# Mutating a nanobody against a DUF6817 domain-containing protein

The target was a DUF6817 domain-containing protein.

Target sequence: MTALSPATDQAVTLLREFGAESITHPGGTLLTHLQRVQARLATWQARPALQLAGLCHAFYGTDGFPTPLLSLDRRGDLAAVIGAEAEAIVYLYASCDRKATYPALHQANAAFHDRFTGLSHVPELQSRHDFTELTAANELDLAIADSAVHDMWGPQLLALFTRVQKLLSADAWLACRTALAAPTSQPTNHDAGSNKSARKADQR

Starting nanobody sequence: DVQLQASGGGSVQAGGSLRLSCVASQNIFGVNAMGWYRQVPGSQRERVALIYNGRAKAAGSVEGRFTISRDNAKNSIYLQMNNLKPEDSAVYYCRANVGGDYWGQGTQVTVSS

Predicted starting complex, target first:
Amino acid sequence: MTALSPATDQAVTLLREFGAESITHPGGTLLTHLQRVQARLATWQARPALQLAGLCHAFYGTDGFPTPLLSLDRRGDLAAVIGAEAEAIVYLYASCDRKATYPALHQANAAFHDRFTGLSHVPELQSRHDFTELTAANELDLAIADSAVHDMWGPQLLALFTRVQKLLSADAWLACRTALAAPTSQPTNHDAGSNKSARKADQR
Amino acid sequence: DVQLQASGGGSVQAGGSLRLSCVASQNIFGVNAMGWYRQVPGSQRERVALIYNGRAKAAGSVEGRFTISRDNAKNSIYLQMNNLKPEDSAVYYCRANVGGDYWGQGTQVTVSS
């Protein structure tokens, strides 16, 4: 029950109006993915604005999934539901040009490249923390929801989060290490087949 | 329910190229993980390439030779296979994760030495 946060209830209502329950997504629907991201941020003790940004992070699209639910000229409509602080985090997350931004993200004065405007800026430290924490929560949900994603990109994701470790909460960093530290041990037959069972020991 | 139709297989000599296509019966693209797998009789399916969340990557065994791509307007993914080797001979399957795994029926690739 989410009755302890009227903003969360209103945000879920808005997400349903834009079809988030009908959009397929690894692990279920877009809405269930967004709710898991919010819950993970809550587990990491994120403040309410960051939790709301997690729930709403798909509204403007992202570099990885650019189709928006809500056009950028309606940012005021989202801000009216979740507040200006949370909406600013949603915009920052959606605006990231990942190829241009990720390589230097760990550096304090590194430019953040905005894919909507084509311009760059240097975010305040809190914004860098919020962006990185939300990135971890979102990427872990996706890698956990699909073992193929974990296997193919786990090492690259762990390398990214290792580089930006100082921007993550301790809980987020622990979660990244736990979820991404090794590829899923997938013997060609698992325990049910004729293959070797020692693959987990061999792969660690 | 989602249906995936793989095509474009065939016979080529070693060093040749093929392009596989997989068309979906409905628009399932976006962050959904989609990819290509291959299977030789008597073995388990091997992941060949995956596209997910704006990222594309081929497995190490075919890195540099195979490229996965997506065309959302045509509800399709593709596998460009270059410099083919006899060990690439297999049935190739497309896969989509849309709240569960969906598989195409496969297309045979045969590479003669």

Every structure and binding outcome here was predicted from a modeled interface, not measured.

## Round 1: G30D/N97I

In the starting binder, Gly30 in CDR1 grazed target Phe65, while Asn97 in CDR3 lay against target Pro26 and hydrogen-bonded to target Asp146.

Mutating both was predicted to destabilize the complex greatly, so the starting design remained the parent sequence. Asp30 met target Gly64. Ile97 still touched Asp146 but could not hydrogen-bond to it, and the pose shifted. Placing a nonpolar side chain against a carboxylate may have contributed to the loss.

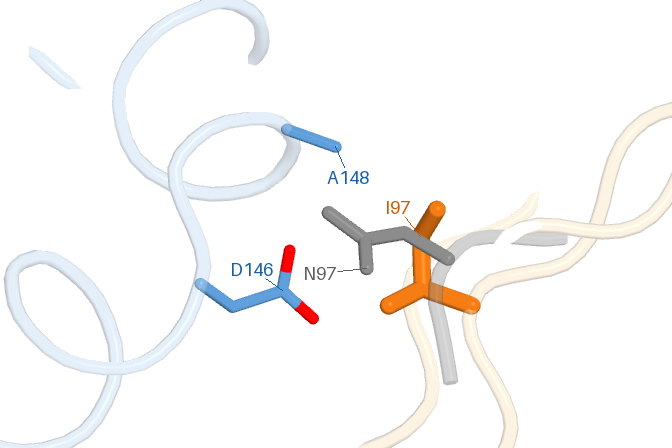
N97I near target Asp146 and Ala148, with the old binder overlaid on the new pose (old side chain gray, new one orange, target residues blue). These views use one predicted model apiece and draw its polar contacts as dashes; the discussion ignores those that don't recur across predictions.

## Round 2: G30L/G54V

Two binder glycines were replaced: Gly30, near target Phe65, and Gly54 in CDR2, which shared a backbone hydrogen bond with target Gly64.

Predicted binding was essentially unchanged, and the parent sequence stayed. Leu30 rested on Phe65, while Val54 traded the hydrogen bond for contact with target Asp63 and Gly64. The added packing perhaps offset the missing bond.

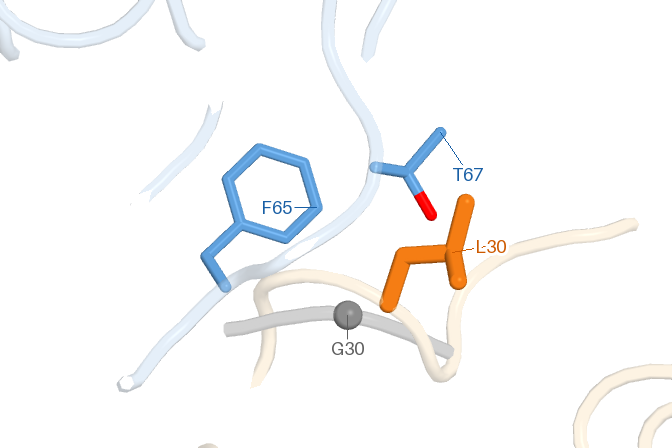
G30L beside target Phe65 and Thr67.

## Round 3: V31L/A59S/D101E

Binder Val31 in CDR1 sat against target His25 and Phe65. Ala59 in CDR2 only brushed target Met152, and Asp101 in CDR3 had no consistent partner.

The variant outperformed the parent sequence in silico and replaced it. Leu31 kept both aromatic neighbors, Ser59 remained peripheral, and Glu101 found no partner either. The longer leucine may have fitted the rings more closely, but the unchanged contacts did not explain the gain.

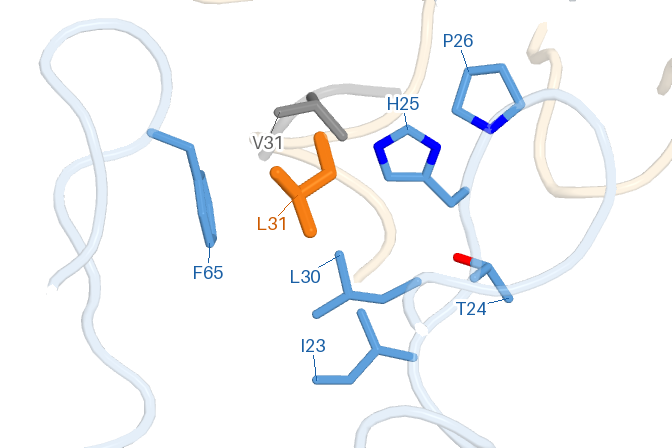
V31L among target Ile23, His25 and Phe65.

## Round 4: N32V/R55Y/R95F

Binder Asn32 in CDR1 hydrogen-bonded to the target's Thr24 and His25 backbone. Arg55 in CDR2 formed a salt bridge with target Glu139 and lay against target Trp153, close to the like-charged target Arg98. Arg95 in CDR3 paired with target Asp146.

The result was a large predicted loss. The variant could not be placed reliably on the target, leaving its contacts unknown. Removing two salt bridges and a hydrogen-bonding amide at once probably took away too much polar anchoring.

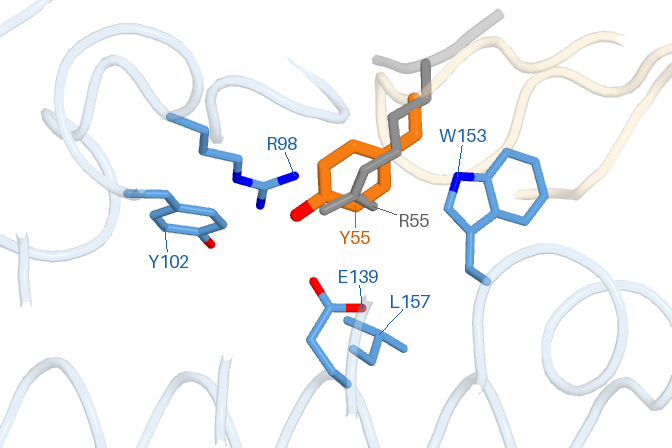
R55Y with target Arg98, Glu139 and Trp153.

## Round 5: Y52L/R55S/G99I

Binder Tyr52 in CDR2 covered a hydrophobic patch formed by target Leu142, Val149 and Trp153. Arg55 held its salt bridge to target Glu139, and Gly99 in CDR3 made a backbone hydrogen bond with target His25.

This combination was a far poorer predicted binder, again without a dependable binding orientation. The Arg55 salt bridge was a suspect shared with the previous round, although either accompanying mutation could also have mattered.

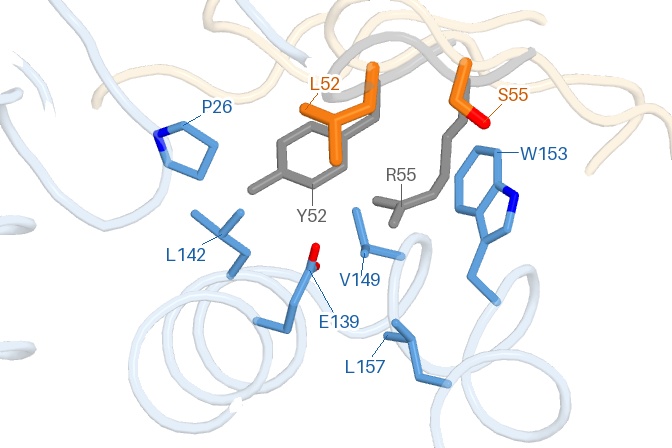
Y52L/R55S overlaid on the earlier design's pose, near target Glu139, Leu142, Val149 and Trp153.

## Round 6: A33P/Y52M

Binder Ala33 in CDR1 made only glancing contact with target Pro26, Asp146 and Val149. Tyr52 still lay across target Leu142, Val149 and Trp153.

The pair was predicted to strengthen binding and was carried forward. In a shifted pose, Pro33 settled against Pro26 and Val149, and Met52 retained Val149 and Trp153. Binder Asn32 switched its backbone partner from target His25 to Thr24. Proline may have filled a small gap while stiffening the loop, and flexible methionine may have accommodated the shift; their contributions could not be separated.

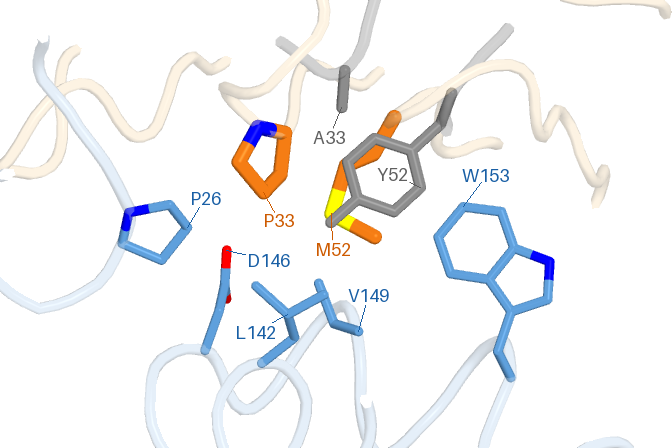
A33P/Y52M facing target Pro26, Val149 and Trp153.

## Round 7: P33V/S59N

The binder's new Pro33 contacted target Pro26 and Val149, whereas Ser59 scarcely reached target Met152.

These mutations left predicted binding about level and were not kept. Val33 held only Val149, Asn59 stayed marginal, and binder Asn32 returned to the target's His25 backbone. Position 33 apparently tolerated another small nonpolar residue, even with some packing lost.

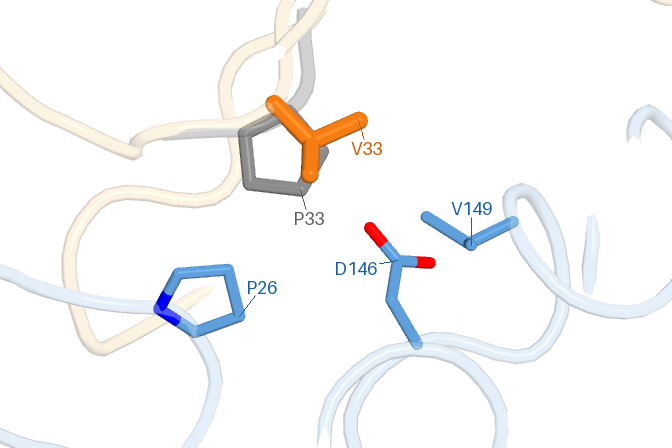
P33V near target Pro26, Asp146 and Val149.

## Round 8: L31Y/N32G

Binder Leu31 leaned on target His25 and Phe65, and its neighbor Asn32 hydrogen-bonded to both the side chain and backbone of target Thr24.

In silico, the variant underperformed the parent sequence. Tyr31 reached further, adding target Ile23 and Leu30, but Gly32 merely skimmed target Pro26. The wider packing seemingly failed to make up for the missing hydrogen bonds.

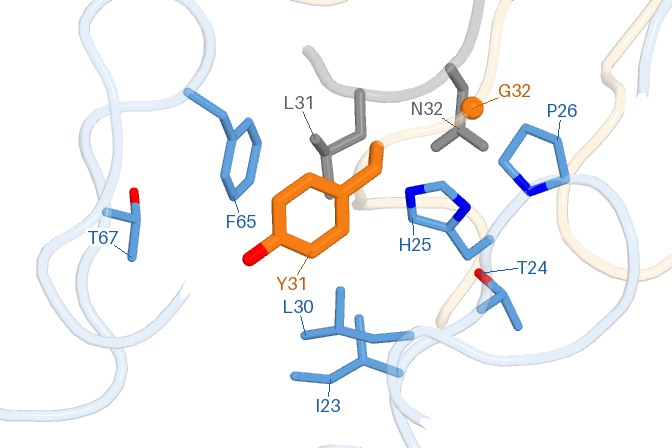
L31Y/N32G with target Ile23, Thr24, His25 and Phe65.

## Round 9: L50N/I51Y/A58G

In the binder's CDR2, Leu50 nestled among target Ala148, Val149, Met152 and Trp153. Ile51 and Ala58 had only faint contact with Trp153 and Met152, respectively.

Binding was predicted to weaken sharply. Asn50 lost Ala148 and Val149, while Tyr51 and Gly58 stayed at the margin. Binder Asn53 gained hydrogen bonds to target Arg98 and Glu139 as the pose moved, but a polar amide at position 50 was probably a poor match for the hydrophobic helix face.

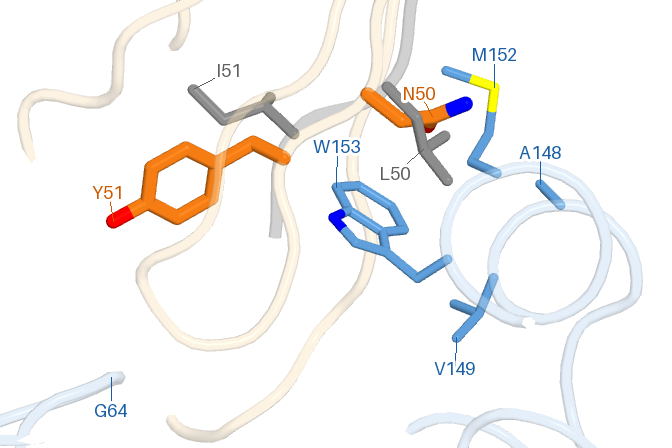
L50N/I51Y beside target Ala148, Val149, Met152 and Trp153.

## Round 10: P33F/G54L/V98I

Three binder residues were enlarged: Pro33, against target Pro26 and Val149; Gly54, bonded to the backbone of target Gly64; and Val98 in CDR3, against target Thr24.

A large predicted loss followed. Phe33 lay on target His25 and Pro26, Leu54 met target Pro66, and Ile98 kept Thr24. Binder Leu31 lost both aromatic partners, suggesting that the added bulk had pushed CDR1 out of place.

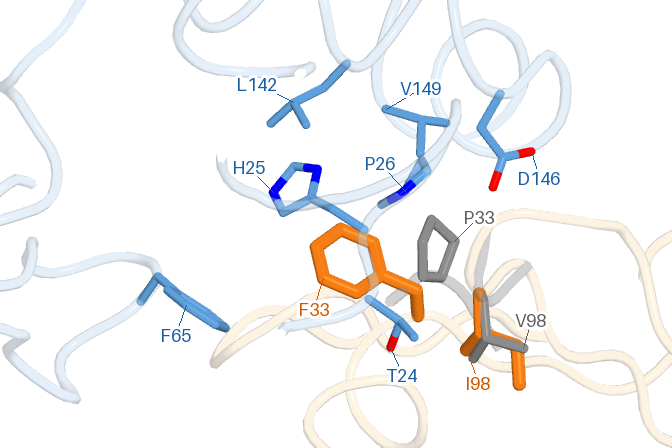
P33F/V98I near target Thr24, His25, Pro26 and Val149.

## Round 11: G30S/G54D

The binder glycines from round 2 now became polar residues. Beforehand, Gly30 lightly touched target Phe65, and Gly54 had its backbone bond to target Gly64.

The mutations were predicted to stabilize the complex and entered the parent sequence. Ser30 remained marginal. Asp54 rested on Gly64 without the hydrogen bond, close to the like-charged target Asp63. Elsewhere, binder Leu31 gained target Ile23, and binder Phe29 left Phe65. The extra Leu31 packing may have helped, but these mixed changes offered no clear explanation.

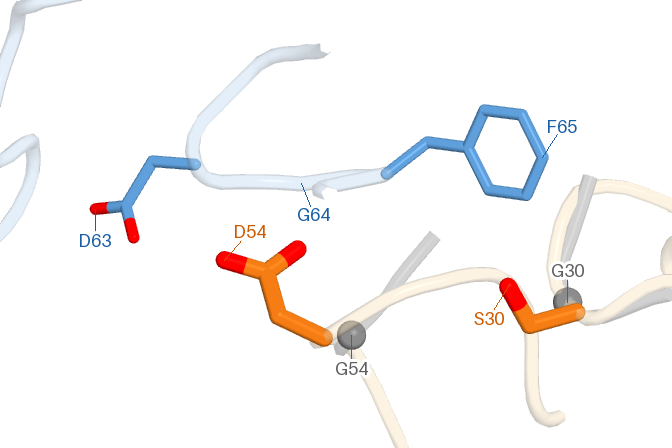
G30S/G54D alongside target Asp63, Gly64 and Phe65.

## Round 12: R55Y/A58D

Binder Arg55 still bridged to target Glu139 and leaned on target Trp153, while Ala58 sat at the edge of target Met152.

This variant underperformed by a wide margin in silico. Tyr55 touched target Trp153 and Arg204 but offered no charge to Glu139, and Asp58 remained peripheral. Binder Leu31, Asn32 and Leu50 each lost some packing. Aromatic contact apparently could not replace the salt bridge, though the new charge at position 58 might also have been costly.

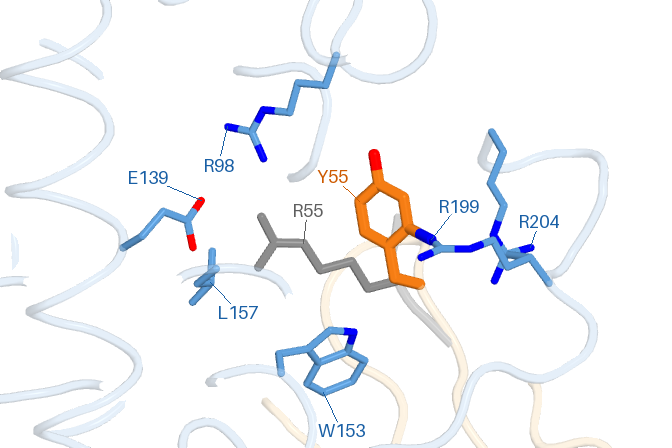
R55Y among target Glu139, Trp153 and Arg204.

## Round 13: N32Q/R95Y/Y102W

Binder Asn32 was hydrogen-bonded to target Thr24, and Arg95 was paired with target Asp146. The binder's Tyr102 in CDR3 had no lasting contact.

The complex was predicted to be strongly destabilized. Gln32 preserved the Thr24 bonds and Trp102 stayed uninvolved, but Tyr95 hardly reached Asp146, and binder Asn97 slipped off target Pro26. The missing salt bridge was the likeliest cause.

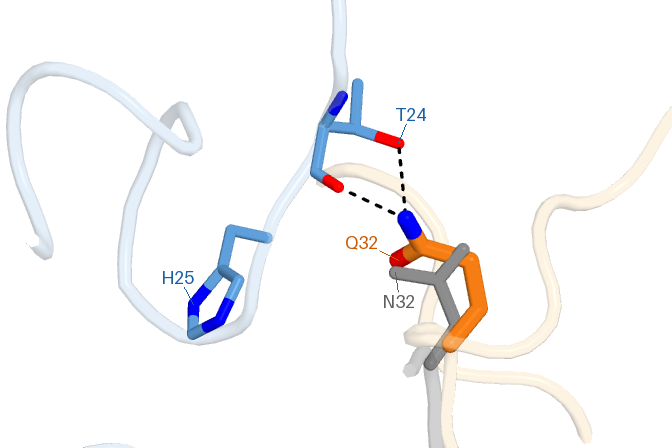
N32Q next to target Thr24 and His25.

## Round 14: N32K/N53S

Binder Asn32, the partner of target Thr24, was mutated together with Asn53 in CDR2, which lay against target Gly64 and Phe65.

The outcome was a much poorer predicted binder. Lys32 left Thr24 for Phe65 and the Gly64 backbone, and Ser53 touched target Gly64 and Pro66. Binder Asp54 gained a salt bridge to target Arg98, but Leu31 lost target Ile23 and His25. Releasing that target loop probably cost more than the new contacts supplied.

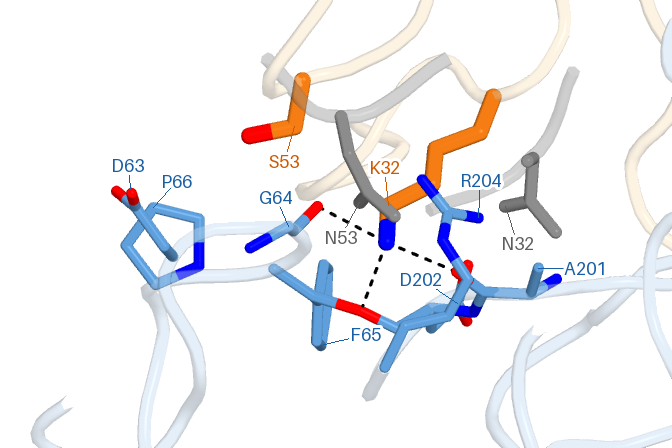
N32K/N53S near target Gly64, Phe65 and Pro66.

## Round 15: L31M/K57V/G99Q

Binder Leu31 contacted target Ile23, His25 and Phe65. Lys57 in CDR2 lay along target Met152 and Trp153 and hydrogen-bonded to the Met152 backbone. Gly99 skirted the target loop from Thr24 to Gly28.

Together the mutations were predicted to weaken binding greatly. Met31 lost Ile23, and Val57 kept its packing without the hydrogen bond, while Gln99 gained a bond to the Gly28 backbone. Lysine's long nonpolar stem and hydrogen-bonding tip may have been hard to replace at position 57.

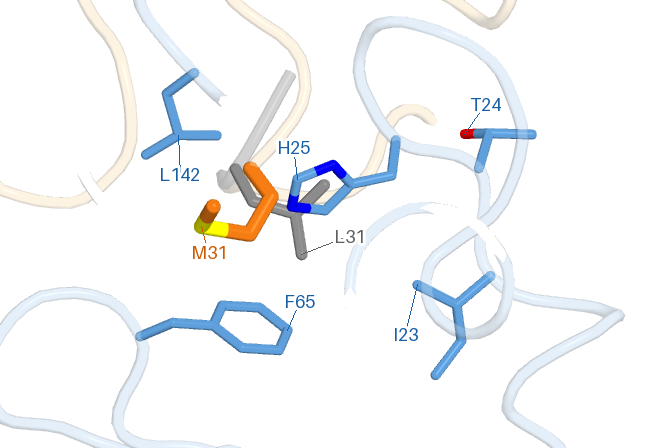
L31M with target Ile23, His25 and Phe65.

## Round 16: S30A/V98G/G99R

All three binder residues made only light contact: Ser30 with target Phe65, Val98 with target Thr24, and Gly99 with target Thr24, His25, Gly27 and Gly28.

The change brought a predicted loss. Ala30 packed against Phe65, Gly98 bonded to the Gly27 backbone, and Arg99 bonded through its backbone to Thr24. However, binder Asn32 lost its bond to the Thr24 side chain, and binder Phe29 and Leu31 left target Ile23. CDR3 seemed to have gained contacts at the expense of CDR1.

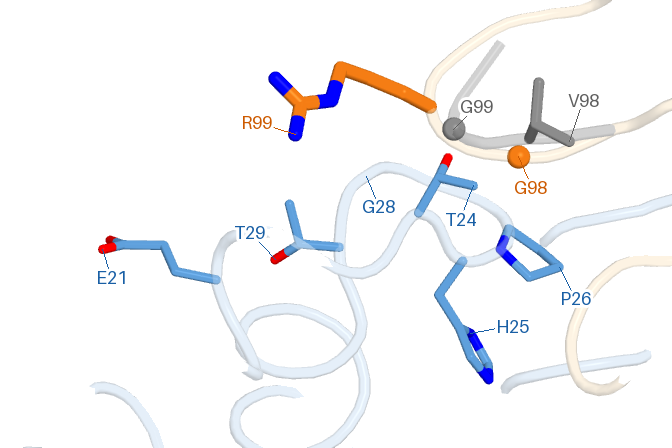
V98G/G99R beside target Thr24, His25, Pro26 and Gly28.

## Round 17: M52L/R55L

Binder Met52 rested on target Val149 and Trp153. Arg55 shared Trp153 and formed the salt bridge to target Glu139.

The double leucine variant heavily underperformed in silico. Leu52 kept the same partners and Leu55 still touched Trp153, but the salt bridge was gone and CDR1 lost some packing. This again suggested that position 55 needed its charge.

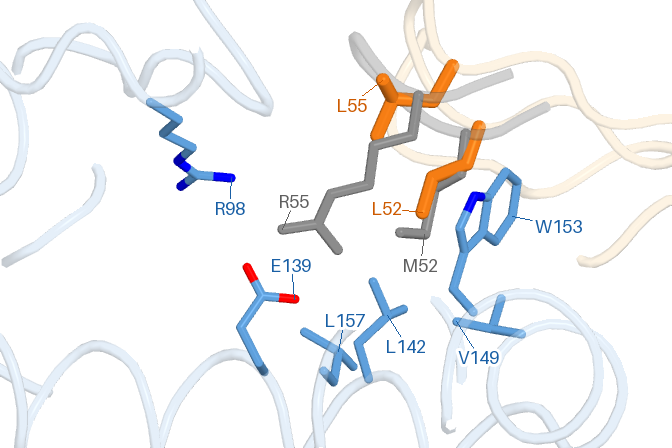
M52L/R55L facing target Glu139, Val149 and Trp153.

## The final design

The best design emerged from round 11 and carried G30S/V31L/A33P/Y52M/G54D/A59S/D101E, accumulated in rounds 3, 6 and 11. It was a far better predicted binder than the starting nanobody, with a confidently modeled interface.

Final sequence: DVQLQASGGGSVQAGGSLRLSCVASQNIFSLNPMGWYRQVPGSQRERVALIMNDRAKASGSVEGRFTISRDNAKNSIYLQMNNLKPEDSAVYYCRANVGGEYWGQGTQVTVSS

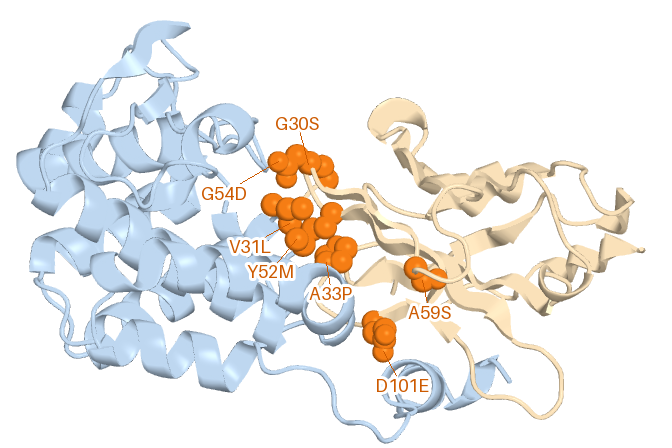
The whole final complex, with the target pale blue, the binder pale orange and side chains that differ from the start as orange spheres.

## What this target wants from a binder

Mutations always came in groups, so preferences at single positions remained inferences. The predictions most consistently favored arginines at binder positions 55 and 95, paired with target Glu139 and Asp146: every variant lacking either showed a large predicted loss. They also favored keeping the hydrogen bonds from binder Asn32 to target Thr24, Asn97 to target Asp146, and Lys57 to the backbone of target Met152. The binder's framework Arg47 bridged to target Asp151 but was never varied.

For packing, the predictions favored moderately sized nonpolar side chains: binder Leu31 against target Ile23, His25 and Phe65; proline or valine at binder position 33, by target Val149; and binder Leu50 and Met52 on the helical surface around target Val149 and Trp153. Binder positions 30 and 54 were more permissive, with serine and aspartate the best pairing tried.

The predictions disfavored removing the salt bridges, making binder position 50 polar, putting a large aromatic ring at 33, or enlarging Gly99. New contacts generally brought no predicted gain when they loosened CDR1's hold on the target loop around Thr24.